# Side-chain replacements in a minibinder against inorganic diphosphatase

The surface covered by this 68-residue minibinder lay along strands and loops of an inorganic diphosphatase from Bacilli, where isoleucine, valine and proline side chains sat beside several acidic ones. All structures and binding outcomes here were computed, with no measurement behind them.

Target sequence: MKFKERIFSGVIDRPVGFEDSFGNVYPINYGYIPELMGGDGEEQDVYIVSHDQQQPLEVFTGKLVAIIRRRDDIEDKWVLAPLDEKVNKDLIAEQTYFMEQYFDSWIEMVEENNDSSKGGYK

Starting binder: QRIRYRYRYVRGSDGRLYRVLDLTPEQVALLRARRAARPAGPSPKEQRTRRAILRKAGLRDTRASRAQ

Modelled complex:
């Protein structure tokens, strides 16, 4: 199976420290990828997960490392990480718990393709 | 309002170049404002109510009751 595109740029509309009208205080940056449609008919929402202490952002560029599936929602959430990090499921669960605790959800990790000898340069 | 996106290239850990959106400050402001009023998901109150209902029904006949 050949490599699929996994690096994206987008905007952060709920930066670290953002408090929504429901009282959630965001411990990580959250935003979306313009023009990429998600399951709710809106553009695809993303969490930014990192080993480093996050600062508030306006934009991001990151690699898709996981998809959070929800049994009780019509949309999935994507998880992006900095290009130079490897993140595991435990870190993702920890950093997204503030919101995912309210859903019946699970994390599907995205396997990174490391076949460097024949990569499709673009 | 229609946005004409530009792109730039970034190098992935596999050594390949990937094309990503290259957003201007004006586009960023517009895109952030477009979504600023949208809740990230259901309200915490709605979520707690739903989960409380499911837990009461679930604790009597789901994973907790089956784990014994």
């Amino acid at each position: 199976m050949k490599f699929k595109e996994r690096i994206f740029s987008g905007v952060i509309d709920r930066p670290v420290g953002f408090e929504d009208s429901f009282g959630n205080v965001y411990p990580i940056n959250y935003g979306y990828i313009p023009e990429l449609m998600g399951g709710d008919g809106e553009e695809q929402d993303v969490y930014i997960v990192s080993h480093d202490q996050q600062q508030p952002l306006e934009v991001f560029t990151g690699k898709l490392v996981a998809i959070i599936r929800r049994r009780d929602d019509i949309e999935d959430k994507w998880v992006l990480a900095p290009l130079d990090e490897k993140v595991n499921k435990d870190l993702i669960a920890e950093q997204t718990y503030f919101m995912e605790q309210y859903f019946d959800s699970w994390i599907e990790m995205v396997e990174e393709n490391n076949d460097s000898s024949k990569g499709g340069y673009k | 309002q229609r946005i004409r996106y530009r792109y730039r290239y970034v190098r992935g850990s596999d050594g390949r170049l990937y094309r990503v959106l290259d957003l201007t400050p004006e586009q960023v402001a517009l895109l952030r404002a477009r979504r600023a009023a949208r809740p990230a998901g259901p309200s915490p109150k709605e979520q707690r109510t739903r989960r409380a209902i499911l837990r009461k029904a679930g604790l009597r006949d789901t994973r907790a009751s089956r784990a014994q």

In the starting model, the binder's two strands covered target I7, F8, S9 and T61. Its first helix lay over target V11, Y32 and P34 and formed salt bridges with target D13, D45 and E58. Each variant was made from the best design so far, called the incumbent, and compared with it.

## G12→Y

With G12→Y in the first strand, the binder was predicted to bind more tightly. Glycine had only grazed target I7. Tyrosine rested against target R6, I7, K63 and L83 and hydrogen-bonded to target K63 and E112. Its ring probably filled vacant surface while its hydroxyl reached polar partners. This variant became the incumbent.

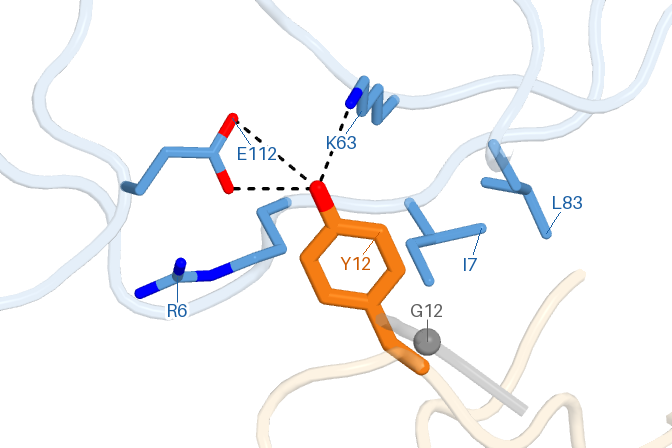
G12→Y beside target R6, I7, K63, L83 and E112, with the old side chain gray, the new one orange and target residues blue. Dashes in these pictures mark polar contacts in a single prediction; a bond that most other predictions lack is treated as absent in the text.

## R63→M

Replacing R63 in the third helix with methionine left predicted binding about the same. Neither side chain kept hold of the target. Elsewhere, binder R16 moved away from the like charge of target R6, and binder R35 lost its salt bridge to target D13. The incumbent stayed.

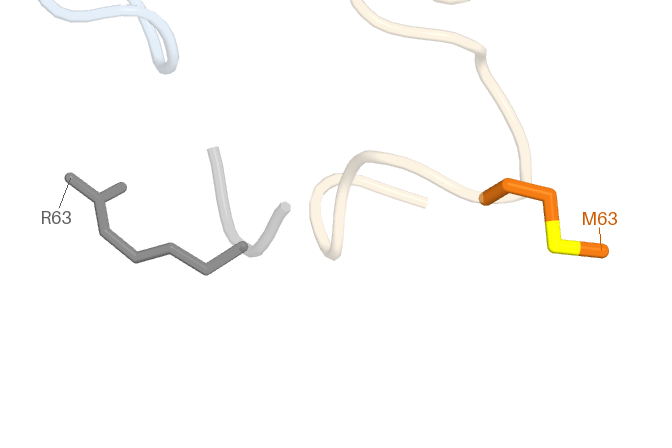
R63→M, with the old binder laid onto the new pose and no target residue close enough to draw.

## D14→S/A64→R

The variant carrying D14→S in a loop and A64→R in the third helix was predicted to bind more weakly. Serine gave up the aspartate's light contact with target R6, and binder Y18 lost its hydrogen bond to that arginine. Position 64 had no stable partner either way. Removing a negative charge near target R6 may have mattered, but neither replacement was tested alone, and both were dropped.

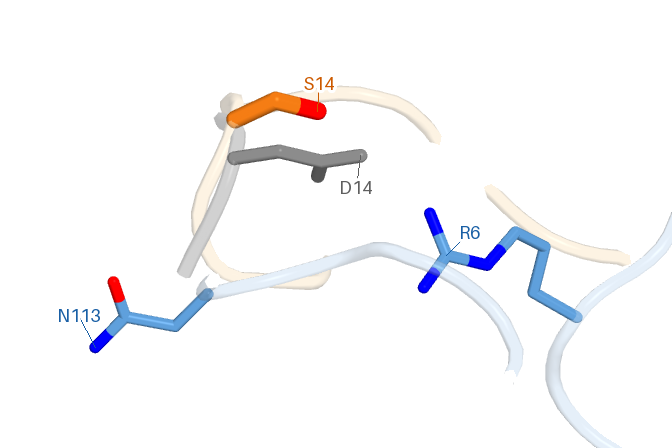
D14→S with target R6 and N113.

## R8→F

R8→F, in the first strand, weakened predicted binding. Arginine had hydrogen-bonded to target T61, a bond the phenylalanine side chain cannot make, and the ring found no lasting contact of its own. New contacts from binder Y5 to target E35 and binder V10 to target I7 apparently did not compensate, so R8 was kept.

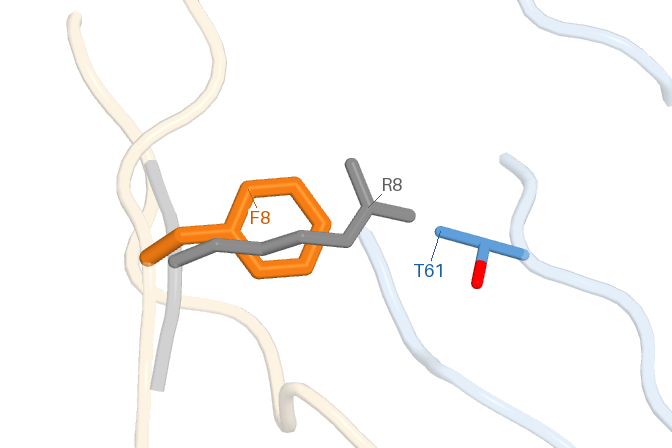
R8→F with target T61.

## Q27→T/S65→R

With Q27→T in the first helix and S65→R in the third, the binder was predicted to bind far more tightly. Neither position engaged the target steadily before or after, so their own contacts did not explain the gain. Elsewhere, binder L23 settled against target S9 and G10 and binder Y5 hydrogen-bonded to target E35, while binder V28 eased away from target E58 and V59.

A subtle reseating of the binder may have been responsible, though neither replacement could be credited separately. Both joined Y12 in the new incumbent.

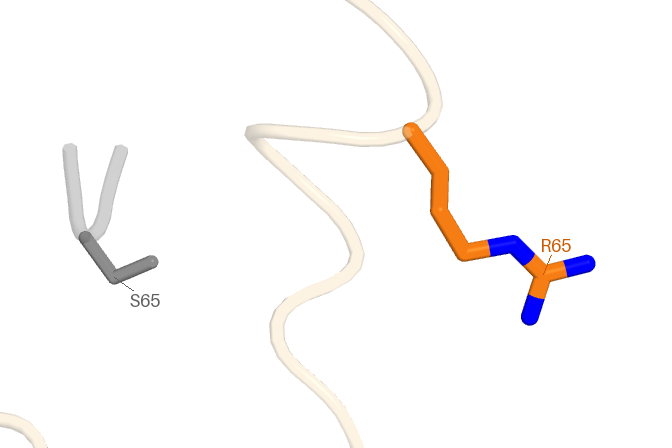
S65→R, with the old binder laid onto the new pose and no target residue within drawing range.

## L23→R

The loop replacement L23→R was predicted to make binding far weaker and was rejected. Leucine had nestled against target S9, G10, V11 and V59, whereas the arginine variant could not be placed reliably on the target. A long, charged side chain probably suited this largely nonpolar patch poorly.

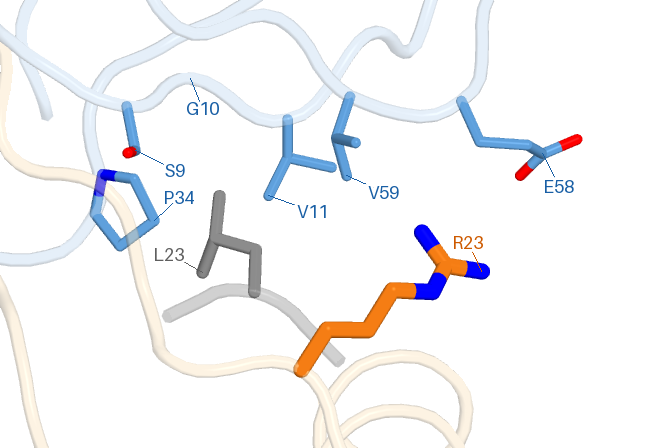
L23→R laid onto the earlier design's pose, with target S9, G10, V11, P34, E58 and V59.

## R34→H/R50→T

Combining R34→H in the first helix with R50→T in the second gave a variant predicted to bind more weakly. Histidine, shorter and mostly neutral, lost the arginine's salt bridges to target E35 and E43. At position 50, a glancing contact with target S21 gave way to packing against target F22. The lost charge pairs were a plausible but unisolated cause, and the incumbent stood.

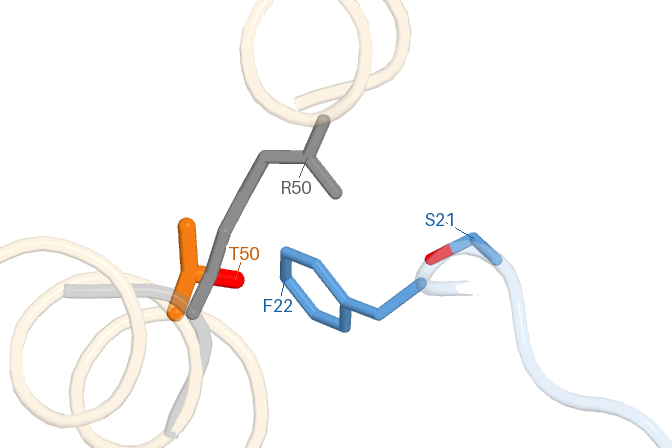
R50→T with target S21 and F22.

## L54→R

Predicted binding hardly moved with L54→R in the second helix. Leucine had leaned on target F22, and arginine made no stable contact, which suggested that this packing contributed little. The replacement was not kept.

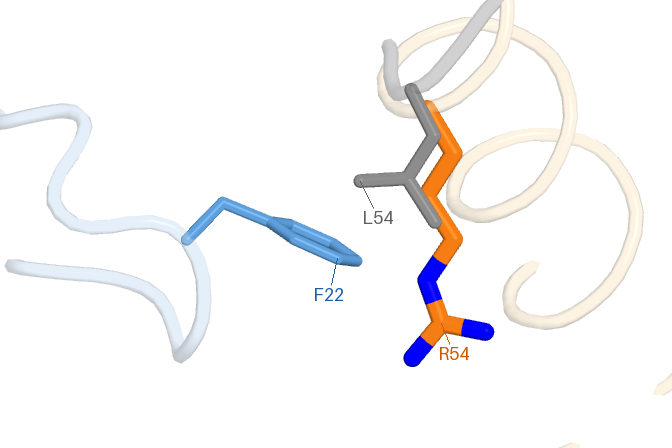
L54→R with target F22.

## R35→K

The R35→K variant, altered in the first helix, was predicted to bind about as tightly as the incumbent. Lysine preserved the salt bridge to target D13 and the packing against target Y32 but lost the bridge to target E43. Either positive side chain seemed adequate, and arginine stayed.

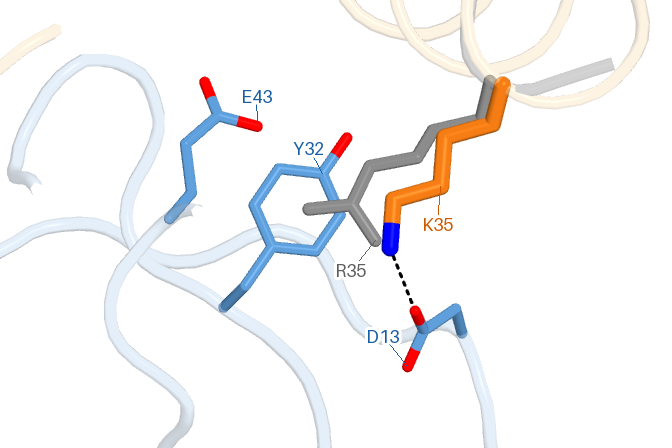
R35→K with target D13, Y32 and E43.

## R16→L

R16→L, in the second strand, made no clear difference to predicted binding. Arginine had lacked a steady partner, while leucine met target G120, Y121 and K122. Binder Y9, L17 and Y18 also gained contacts with this end of the target chain. Chain ends are often mobile, which may explain why the added contacts brought no benefit. The incumbent was retained.

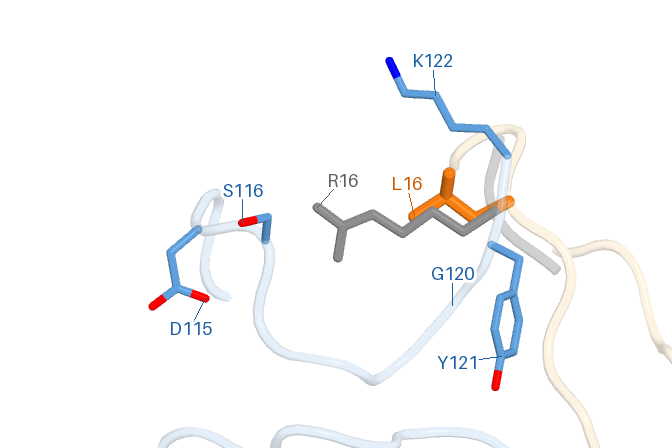
R16→L with target D115, S116, G120, Y121 and K122.

## R63→S

With R63→S in the third helix, predicted binding was essentially unchanged. Serine, like arginine, had no lasting contact with the target. Binder T49 gained packing against target F22, but the variant was not carried forward.

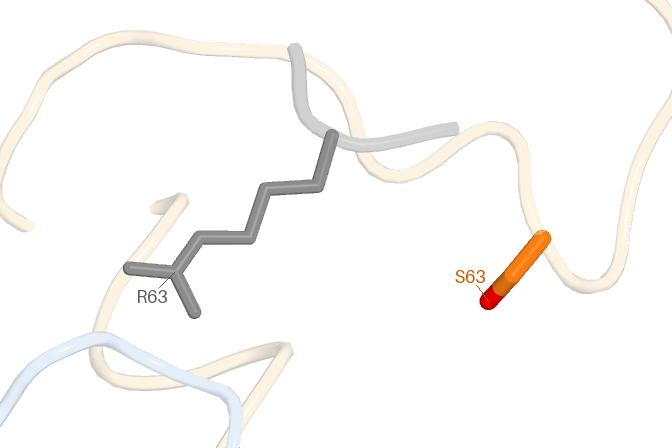
R63→S, with the old binder laid onto the new pose and no target residue near enough to show.

## R63→F

R63→F was also predicted to bind about as well as the incumbent, which remained in place. The ring found no target partner. Methionine, serine and phenylalanine had all been tolerated here, as expected of a position outside the interface.

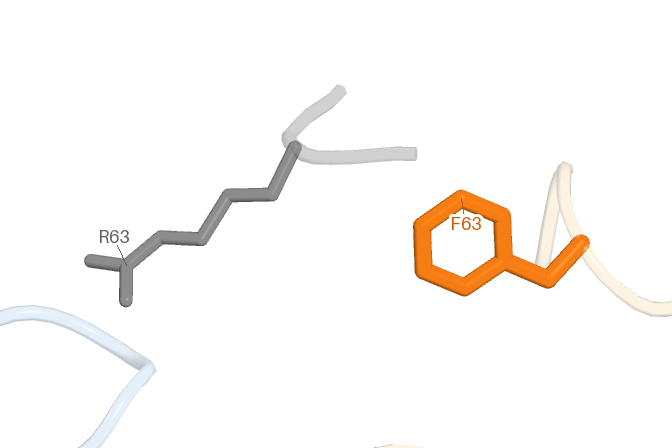
R63→F, with the old binder laid onto the new pose and no target residue close enough to appear.

## V10→K

After V10→K in the first strand, the binder was predicted to bind more weakly. Valine had only brushed target I7, T61 and L83, and lysine held on to none of them. Binder R8 also lost its hydrogen bond to target T61, and binder Y12 its packing against target R6. Lysine may have unsettled these neighbours by more than a few new contacts elsewhere could offset. Valine was kept.

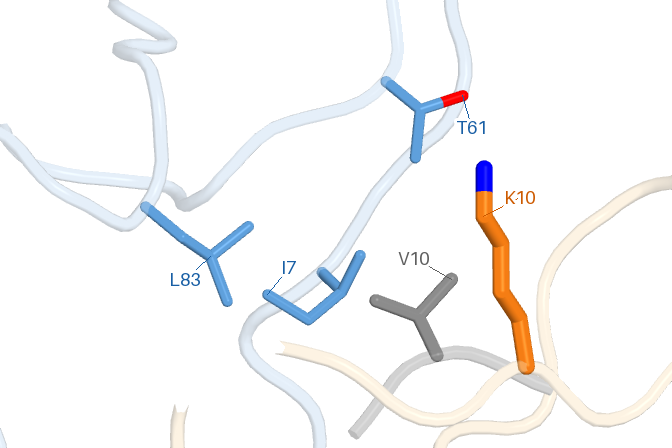
V10→K with target I7, T61 and L83.

## Y18→F/L23→H

Y18→F in the second strand, together with L23→H in the following loop, gave far weaker predicted binding. Tyrosine had lain against target R6 and I7, and leucine against target S9, G10, V11 and V59. The variant had no dependable placement and was discarded. The result resembled that of L23→R, suggesting again that this patch disfavored polar side chains, although Y18→F may have contributed.

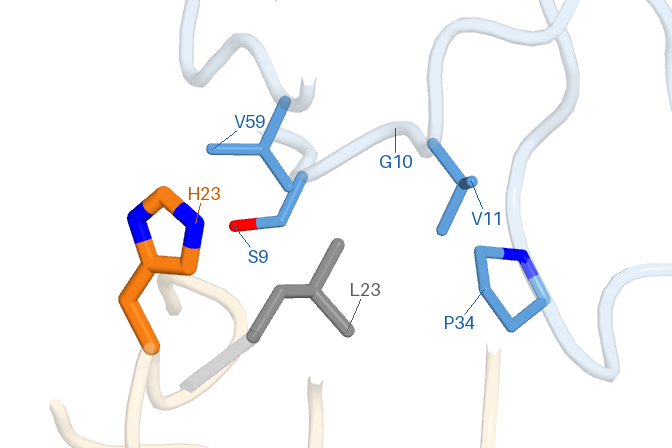
L23→H laid onto the earlier design's pose, with target S9, G10, V11, P34 and V59.

## L31→N/K56→M

The variant with L31→N in the first helix and K56→M in the second was predicted to bind far more weakly. Asparagine retained the leucine's contact with target P34 and added packing and a hydrogen bond with target Y32. Methionine stayed against target Y102 but lost the lysine's hydrogen bond to the backbone of target Q101. Binder R48 also lost packing against target I74, and binder R55 its salt bridge to target D72.

The cost could have come from burying a polar amide, loosening the second helix, or both. Neither replacement was kept.

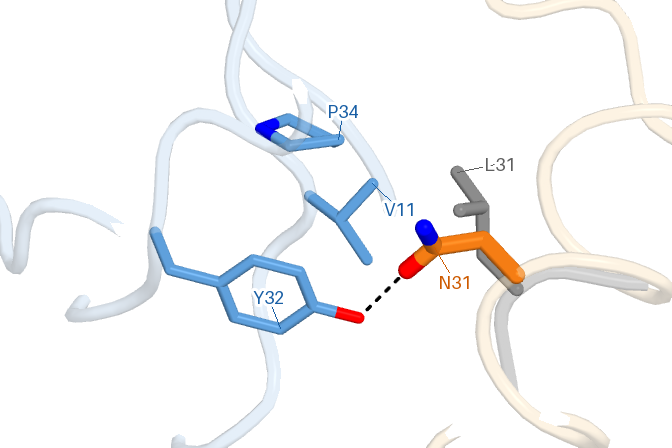
L31→N with target V11, Y32 and P34.

## L54→F

L54→F in the second helix left predicted binding level with the incumbent's and was not adopted. Although hydrophobic, phenylalanine did not maintain the leucine's contact with target F22. As with arginine at this position, that contact appeared dispensable.

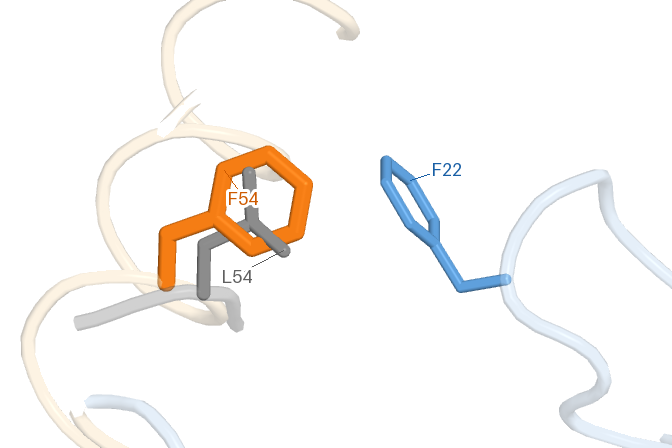
L54→F with target F22.

## D14→Y

The loop replacement D14→Y produced no appreciable change in predicted binding. In this incumbent, aspartate formed a salt bridge with target R6. Tyrosine instead skimmed target S116, K118 and G119, and binder Y12 lost its packing against target R6. The negative charge thus seemed inessential, so its loss alone was a doubtful explanation for the D14→S/A64→R result. Aspartate stayed.

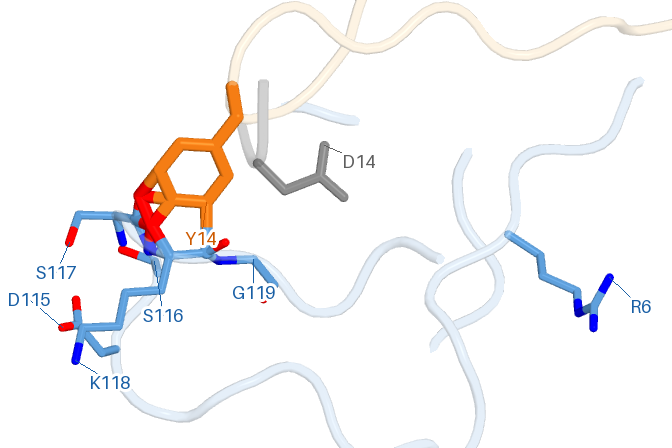
D14→Y with target R6, D115, S116, S117, K118 and G119.

## V28→K/R32→E

With V28→K and R32→E, both in the first helix, the binder was predicted to bind far more weakly. Valine had lightly touched target V11, E58 and V59, and lysine formed a salt bridge with that glutamate. Binder R32, however, had made its own bridge to target E58 and hydrogen bonds to the backbone of target I12 and E58, all of which vanished.

The binder shifted, making some new contacts but losing hydrogen bonds to target E35 and T61. Reversing a charge beside an acidic residue was the likelier cause, though the replacements were not tested separately. The incumbent held.

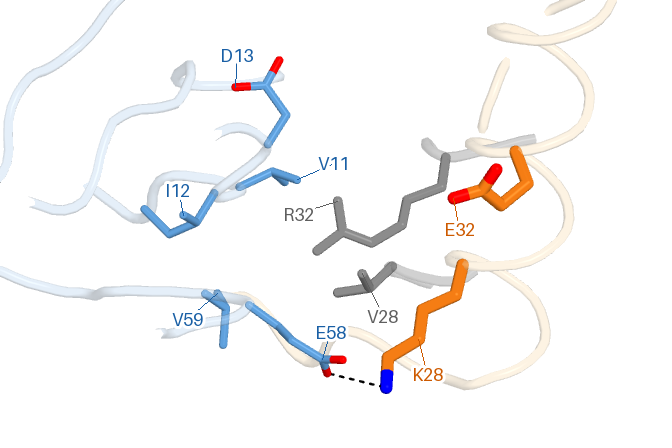
V28→K/R32→E with target V11, I12, D13, E58 and V59.

## The final design: G12→Y/Q27→T/S65→R

The best design carried G12→Y/Q27→T/S65→R. It was predicted to bind far more tightly than the starting binder, and its interface was modelled with confidence.

Final binder: QRIRYRYRYVRYSDGRLYRVLDLTPETVALLRARRAARPAGPSPKEQRTRRAILRKAGLRDTRARRAQ

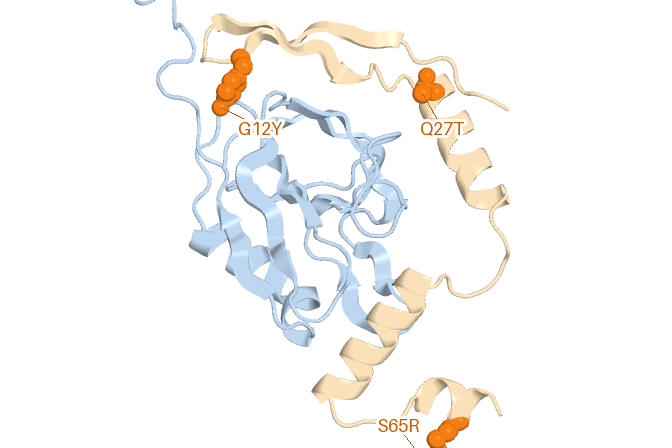
The final complex, with the target pale blue, the binder pale orange and the side chains that differ from the start as orange spheres.

## What the predictions favored

On the binder's strands, the predictions favored tyrosine at position 12, combining packing around target I7 and L83 with hydrogen bonds to target K63 and E112. They also preferred a hydrogen-bonding arginine to phenylalanine at binder position 8, and a small nonpolar valine to lysine at 10. Binder position 23 called for a hydrophobic side chain, with leucine covering target V11 and V59.

Facing the target's acidic residues, positive charges at binder positions 32, 34 and 35 appeared favorable, and lysine sufficed at 35. Binder L31 and K56 were also worth preserving, although the evidence for them, as for R32 and R34, came from paired replacements. T27 and R65 were likewise supported only as a pair. In the final model, binder K45, R48 and R55 made further salt bridges, but none of these residues was ever replaced.

The changes to avoid were polar or charged side chains at binder position 23, lysine at 10, loss of the hydrogen bond at 8 and, probably, an acid at 32. Single replacements at binder positions 14, 16, 54 and 63 were tolerated but brought no predicted gain, even when they added contacts.